# Fitting a two-helix minibinder to an HscB co-chaperone

The surface this binder covers is mostly helical: a strip of leucine and methionine side chains, bordered by acidic residues and a few basic ones. It belongs to the co-chaperone HscB C-terminal oligomerisation domain-containing protein from Trichomonascaceae. Nothing here is measured; every structure and every effect on binding is a computed prediction.

Target sequence: MFRQGIRVTLKRPLGRVFLRSYSTYYDLFPKTFPNGPPPKGQFMVDKGSLKREYIQLQSESHPDKAVNQDIEDDGKSSQISVAYKALLNPLHRAENILLSRGVDALAEKDSLTDEELLMDVLMARESIADAETREDLEQIRKENDSRIAESEKILDQAFQKDDLEAARAETVKLSYWQSIRHQINEKENS

Starting binder, 63 residues: SEEKKKEIKEERKKKRGRILYLIAEYHYAKEQGASEEELDEIRRQIQRAIQELEDFLQEQMKQ

Folding the sequences together gives this model.
Amino acid sequence: MFRQGIRVTLKRPLGRVFLRSYSTYYDLFPKTFPNGPPPKGQFMVDKGSLKREYIQLQSESHPDKAVNQDIEDDGKSSQISVAYKALLNPLHRAENILLSRGVDALAEKDSLTDEELLMDVLMARESIADAETREDLEQIRKENDSRIAESEKILDQAFQKDDLEAARAETVKLSYWQSIRHQINEKENS
Amino acid sequence: SEEKKKEIKEERKKKRGRILYLIAEYHYAKEQGASEEELDEIRRQIQRAIQELEDFLQEQMKQ
């Protein structure tokens, strides 16, 4: 199943139930994202600011502060960690924004009829299968990382324009590149 | 062996060619006004053909 190799990278974060209290993961980090998610805020993430705020929020949820609190405070630390990790990944970040707008990008299957996209994906998969050296894999990784970077740029532009269809379509493409990255990592470790 | 590698590459090329053929068939059917049910059947054929290629590649990587 083509989905089995891709599905590993397409799984949604477990913190989705937590999002009922917030519209996006962006809302958990108001210092890093004072204007929230796009289009009012930025899609791109200042990772330094995000890490500093993450550390601060985890310090504030320390068990000593929750001495008289129930298990809800322990769940908040886990939710902050899930949101932090998701915001570092442009695929999970885009999925989160789109879901907050009622769009489930990964439920869409029309990408299977895009000849150019599938040709690129299949050629990358075949190159991984043919790779014999670490240098072969590194070249494939470099090309794939370039596609991930381009997808993030396109997502940034689409979200700034509030073009949810363009963002949805690019999120699907990004999911293939993330699956390819995962497959490269698996072969490298085998 | 080099003969085995050539056979693998030829078989892989055939599987890729079938995927591309089915995509062309989908677009032609859509232009001809095929029903959504007919288009769904072609999508399922494409998905199966992709899975066959993926399974073939996974077998190659286990060697």

In the binder's first helix, Arg12 and Arg16 form salt bridges with target Glu126, while Ile19 rests on target Leu122. In its second helix, Glu54 pairs with target Arg125, and Leu57 lies against target Arg125 and Glu126. Each candidate is built on the template, the best design so far, and compared with it.

## Arg16Asn, Ile50Trp, Gln51Met and Gln60Trp

Do these changes make the binder bind better? No, predicted binding is far worse.

In the template, Arg16 pairs with target Glu126, Ile50 touches target Leu118, and Gln60 hydrogen-bonds to target Asp130; Gln51 has no steady partner. The candidate cannot be placed reliably, so lost charge and crowding by tryptophan are only possible explanations.

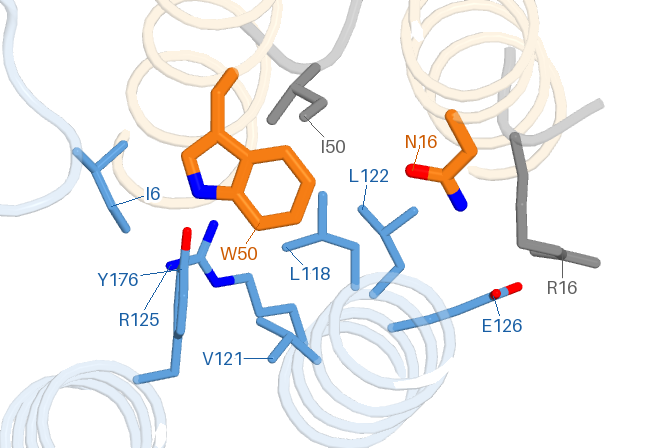
Binder Ile50Trp and Arg16Asn near target Leu118, Leu122 and Glu126, with old side chains gray, new ones orange and target residues blue. In every panel, a dashed line is a polar contact in that particular model; a bond that most other predictions lack is treated as absent in the text.

## His27Ser, Gln51Tyr and Glu54Gln

Is this candidate's binding stronger or weaker? Much weaker, by prediction.

Binder His27 normally hydrogen-bonds to the backbone of target Thr113, and Glu54 pairs with target Arg125. Serine may be too short for the first job, and neutral glutamine cannot form a salt bridge. No dependable bound structure emerges to show which matters.

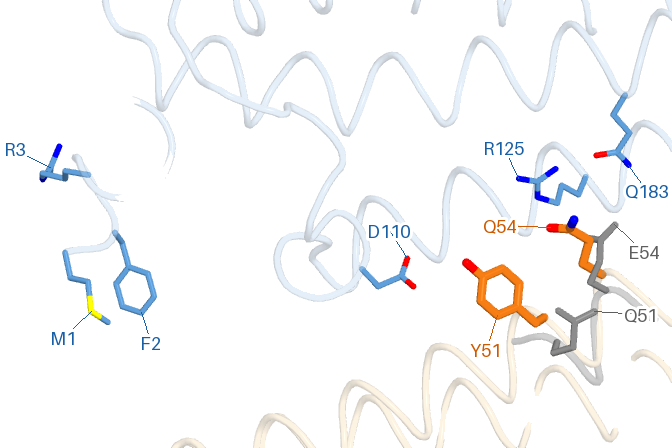
Binder Glu54Gln and Gln51Tyr near target Phe2 and Arg125.

## His27Leu, Gln51Leu and Glu54Gln

Would you call this one better, worse or a tie? Worse, by a wide predicted margin.

The binder's placement is again uncertain. This candidate shares Glu54Gln with the previous one, casting suspicion on the lost pairing with target Arg125. However, both also remove binder His27, and a leucine side chain cannot hydrogen-bond.

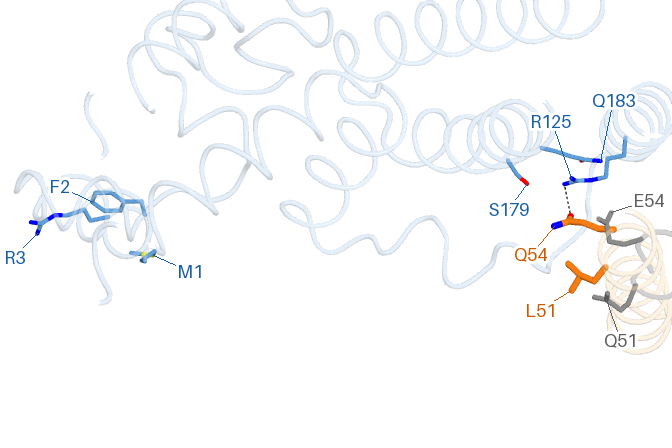
Binder Glu54Gln and Gln51Leu near target Phe2, Arg125 and Gln183.

## Tyr26Gln, Asp55Trp, Gln60Phe and Met61Asp

Are these changes likely to reinforce the interaction? No, they are expected to undermine it severely.

The template's Tyr26 leans on target Thr113, Gln60 bonds to target Asp130, and Met61 covers target Ile128, Ala129 and Lys187; Asp55 makes no lasting contact. Phenylalanine gives up the hydrogen bond, and aspartate may suit methionine's partly nonpolar site poorly. The new contacts cannot be read with confidence.

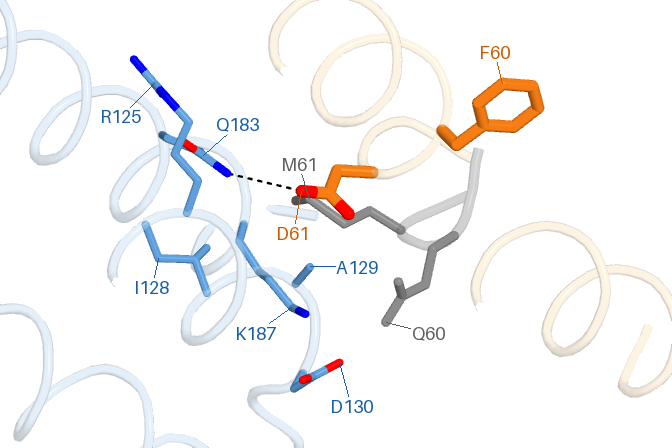
Binder Met61Asp and Gln60Phe near target Ala129, Asp130 and Lys187.

## Arg12Asn, Leu20His, Ile23Thr and Met61Ile

Would you regret ordering this candidate? Probably; its computed binding is far poorer.

Binder Arg12 bridges to target Glu126 and Asp130, while Leu20 and Ile23 lie against target Glu115. Removing that charge and making both nonpolar residues polar may cost too much together. With no trustworthy model of the complex, Met61Ile cannot be cleared either.

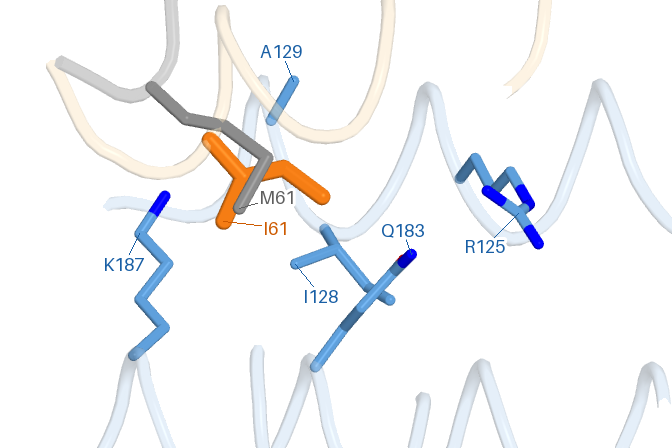
Binder Met61Ile near target Ile128, Ala129 and Lys187.

## Arg43His, Gln47Lys and Leu53His

Do these changes weaken binding? No, they are predicted to strengthen it.

Binder His53 keeps leucine's contact with target Leu122 and adds packing and a hydrogen bond with target Glu126. A ring with polar nitrogens plausibly suits this border between oily and acidic surface. Binder His43 trades a salt bridge with target Asp110 for contact with target Lys109 and Leu112, including a hydrogen bond to the Lys109 backbone. Binder Lys47 touches target Leu112, as glutamine does.

No change can be credited alone, and all three enter the template.

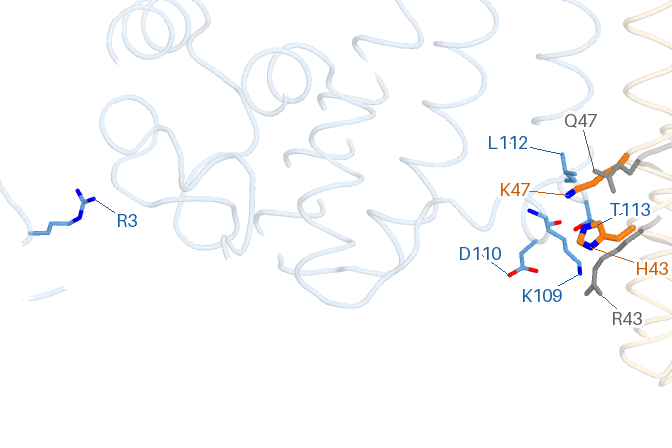
Binder Arg43His and Gln47Lys near target Lys109, Asp110 and Leu112.

## Arg12Glu, Leu20Met and Lys47Phe

Does this set improve the binder's hold? No, modelled binding falls sharply.

Arg12Glu puts a negative charge where the template pairs with target Glu126 and Asp130, so repulsion is a reasonable guess. The other changes sit near target Glu115 and Leu112, but the candidate finds no convincing position in which to judge them.

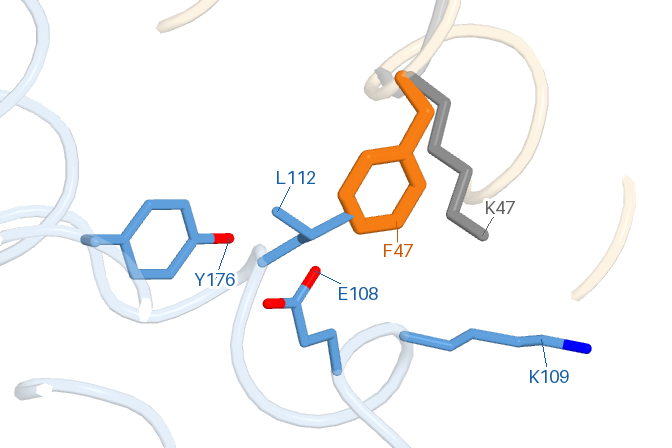
Binder Lys47Phe, overlaid on the template's pose, near target Lys109 and Leu112.

## Arg16His, Leu20Asn, Ile50Tyr and Leu57Met

Which word fits binding here, stronger or weaker? Weaker, and the predicted drop is large.

The template's Arg16 stretches across target Met119, Leu122 and Met123 and pairs with Glu126. Histidine is shorter and mostly neutral, so it probably cannot do both jobs. Tyrosine might also crowd target Leu118, although the bound arrangement remains unresolved.

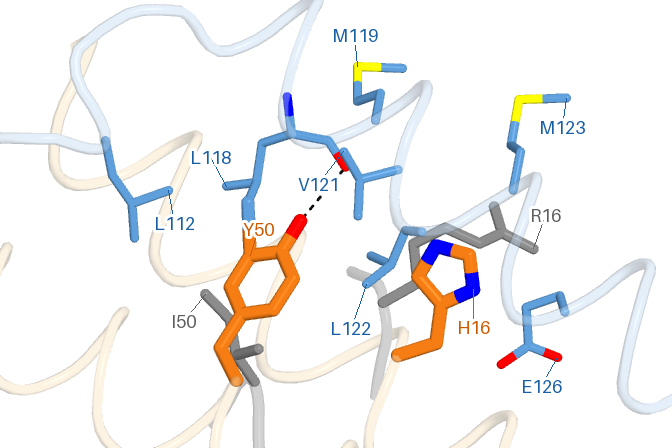
Binder Arg16His and Ile50Tyr near target Leu118, Leu122 and Glu126.

## Arg12Ile, Leu20Phe, Ile46Val and Met61Gln

Better, worse or a tie? A predicted tie, so the template stays.

Binder Phe20 spreads over target Glu115, Leu118, Met119 and Leu122, where leucine only grazes the surface, and Val46 settles against target Leu112. Meanwhile, Ile12 loses arginine's salt bridges, Gln61 loses contact with target Lys187, and the binder shifts. Gains and losses may cancel.

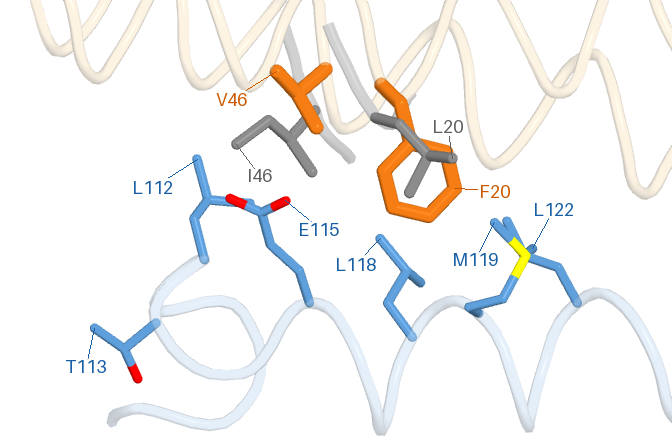
Binder Leu20Phe and Ile46Val near target Leu112, Leu118 and Met119.

## Leu20Met, Ile23Ala, His27Asn and Asp40Glu

Is the interaction likely to be reinforced by this set? Yes, the prediction is for tighter binding.

Binder Met20 turns leucine's glancing touch into packing against target Glu115, Leu118 and Met119. Ala23 largely withdraws from that area, perhaps leaving room for the flexible methionine. Asn27 keeps the hydrogen bond to the target's Thr113 backbone and adds one to Glu115. Binder Glu40 loses aspartate's salt bridge with target Lys109.

All four changes join the template. Leu20Met also appears in the much poorer Arg12Glu candidate, a reminder that each outcome belongs to the whole combination.

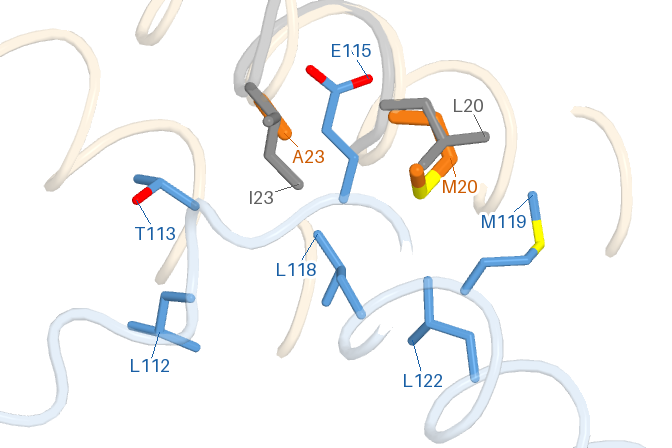
Binder Leu20Met and Ile23Ala near target Glu115, Leu118 and Met119.

## Arg16Lys, Asn27Gly and Leu57Asp

Does this candidate bind the target better? No, it is predicted to bind far worse.

Binder Leu57 lies on target Arg125, Glu126 and Ala129, so aspartate would replace nonpolar packing with a charge beside an acid. Glycine removes Asn27's side chain and may loosen the helix. Lysine keeps Arg16's charge, but without a credible placement its adequacy is unknown.

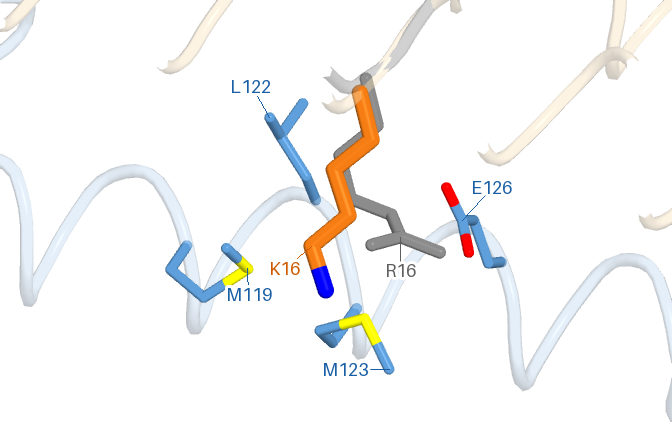
Binder Arg16Lys, overlaid on the template's pose, near target Met123 and Glu126.

## Arg16Met, Ala24Gly and Ile46Thr

Does this trio weaken binding? Yes, greatly, according to the prediction.

Binder Met16 preserves arginine's packing on target Leu122, Met123 and Glu126 but loses the salt bridge, suggesting that packing alone is insufficient here. Thr46 gains contact with target Leu112, while Lys5 loses its pairing with target Glu132. Gly24, which like alanine only skims target Glu115, could contribute by destabilizing the helix.

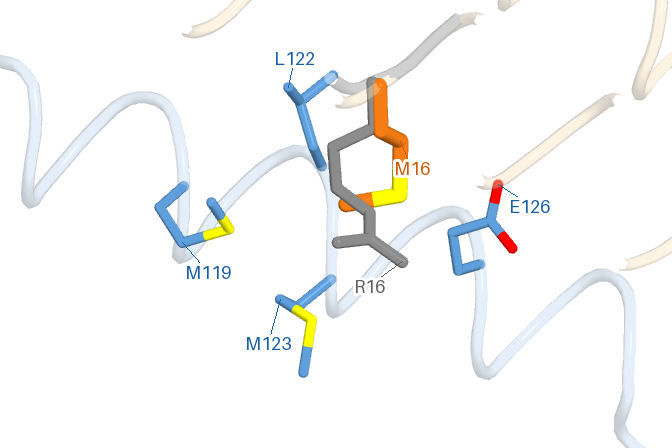
Binder Arg16Met near target Leu122, Met123 and Glu126.

## Lys9Gln, Arg12Lys, Ala23Arg and Lys47Asn

Does binding go up with these changes? No, computed binding drops steeply.

Binder Arg23 gains a salt bridge with target Glu115, but Lys12 retains only target Asp130 as a partner. Gln9 and Asn47 hardly reach the target. The binder shifts, separating Arg16 from target Leu122 and Lys5 from target Glu132. The new pairing may come at the expense of the overall fit.

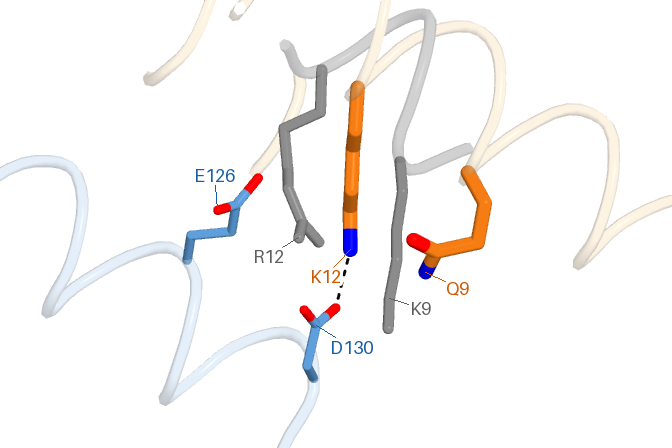
Binder Arg12Lys and Lys9Gln near target Glu126 and Asp130.

## Asn27Leu, Leu57Asp and Met61Leu

Would you pick stronger or weaker here? Far weaker is the prediction.

Leucine cannot reproduce binder Asn27's hydrogen bonds to target Thr113 and Glu115, and Leu57Asp again brings an acid toward target Glu126. Either could explain the result, but the modelled complex is too uncertain to separate them from Met61Leu.

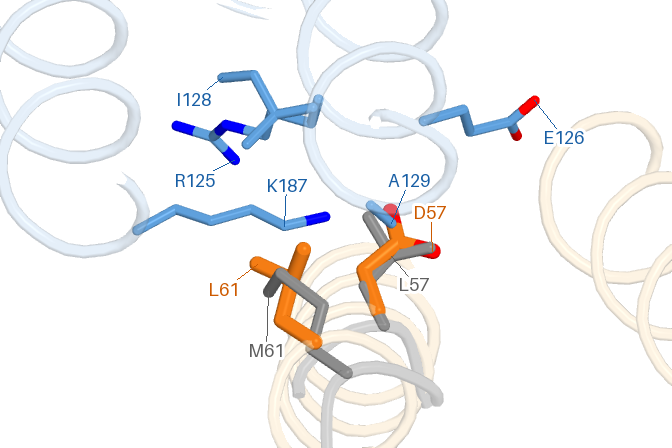
Binder Leu57Asp and Met61Leu, overlaid on the template's pose, near target Glu126, Ala129 and Lys187.

## Ile19Asn, Ala23Arg and Asn27Lys

How would you tag this candidate: better, worse or tie? Worse, with a large predicted loss.

Binder Ile19 covers target Leu118 and Leu122, an oily site that probably suits asparagine poorly. Arginine and lysine might attract target Glu115, but they need more room than the residues they replace. No reliable binding position appears.

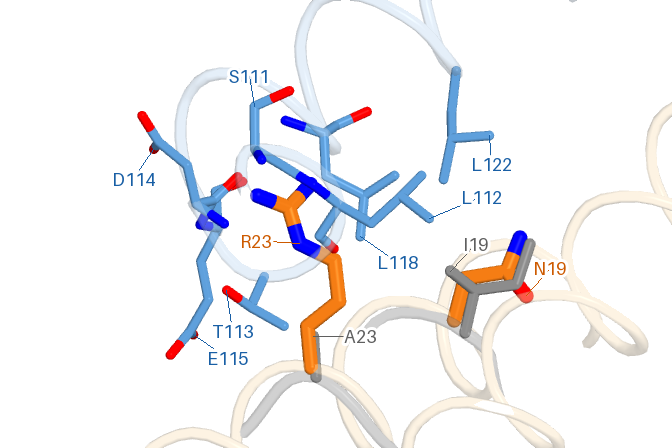
Binder Ile19Asn and Ala23Arg, overlaid on the template's pose, near target Glu115, Leu118 and Leu122.

## Lys9Trp, Ile50Val, Glu54Asp and Leu57Ser

Should you expect a reinforced interaction? No, it is predicted to be undermined.

Binder Asp54 keeps glutamate's charge yet loses the salt bridge to target Arg125, suggesting that reach matters. Ser57 merely brushes target Ala129, giving up leucine's packing. Val50 stays marginal, and Trp9 finds no steady partner.

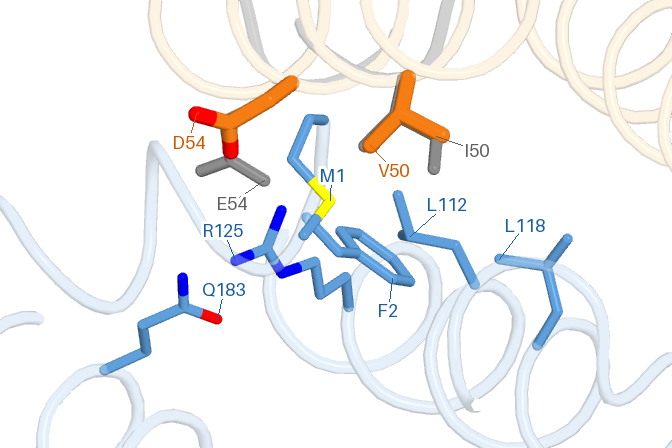
Binder Ile50Val and Glu54Asp near target Leu118, Arg125 and Gln183.

## His43Arg, His53Leu, Glu54Gln and Gln60Leu

Is this an order you would regret, as far as binding goes? Probably; it is predicted to be much worse.

Two changes restore starting residues. The set removes the groups through which binder His53, Glu54 and Gln60 bond to target Glu126, Arg125 and Asp130, respectively. Losing that polar row may be why the candidate has no well-defined place on the target.

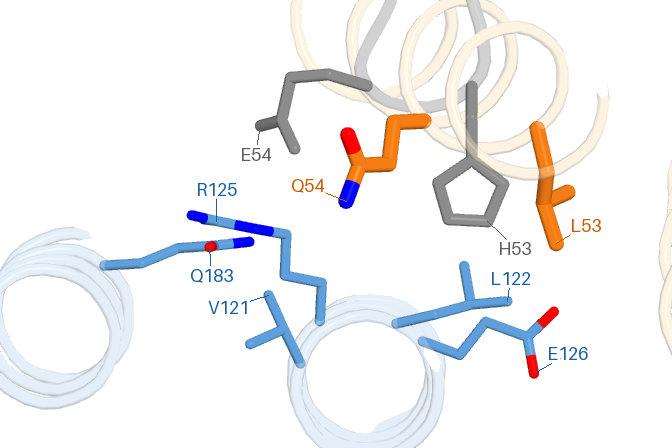
Binder His53Leu and Glu54Gln near target Leu122, Arg125 and Glu126.

## Arg12Lys, Tyr26Phe, Asn27His and Ile46Lys

Does this combination weaken binding? No, predicted binding looks about the same, and the template is kept.

Binder Lys12 bridges to target Asp130 but no longer to Glu126, and Phe26 eases away from target Thr113. His27 keeps the bond to the target's Thr113 backbone, though not the one to Glu115. New hydrogen bonds from binder Lys46 and Gln60 to the backbones of target Leu112 and Ala129 may compensate.

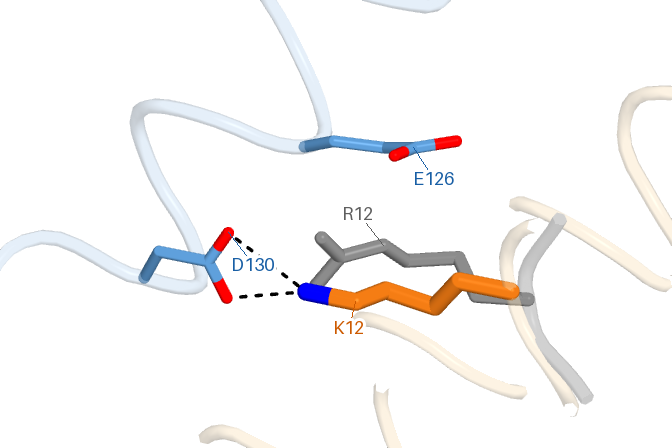
Binder Arg12Lys near target Glu126 and Asp130.

## What this target wants from a binder

The best design combines Arg43His, Gln47Lys and Leu53His with Leu20Met, Ile23Ala, His27Asn and Asp40Glu. It is predicted to bind far better than the starting binder, and its interface is modelled with confidence.

Final binder: SEEKKKEIKEERKKKRGRIMYLAAEYNYAKEQGASEEELEEIHRQIKRAIQEHEDFLQEQMKQ

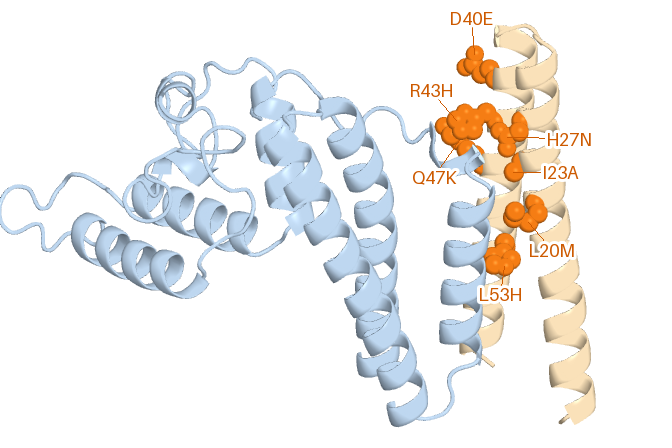
The whole final complex, with the target pale blue, the binder pale orange and side chains that differ from the start as orange spheres.

The predictions favor nonpolar side chains at binder positions 19 and 20, over target Leu118, Met119 and Leu122, and leucine at 57, against target Arg125, Glu126 and Ala129. Beside these, they favor polar groups with the reach to meet their partners: binder Arg16 and His53 for target Glu126, Glu54 for target Arg125, and Gln60 for target Asp130. Asparagine or histidine at binder position 27 holds the target's Thr113 backbone. Positions 12 and 61 appear more tolerant, since each is altered in a candidate that ties.

The predictions argue against replacing binder Arg16, shortening or neutralizing Glu54, placing acids at 12 or 57, making 19 polar, or putting arginine at 23 or large aromatics at 50. Because every candidate carries several changes, each of these preferences is an inference from combinations.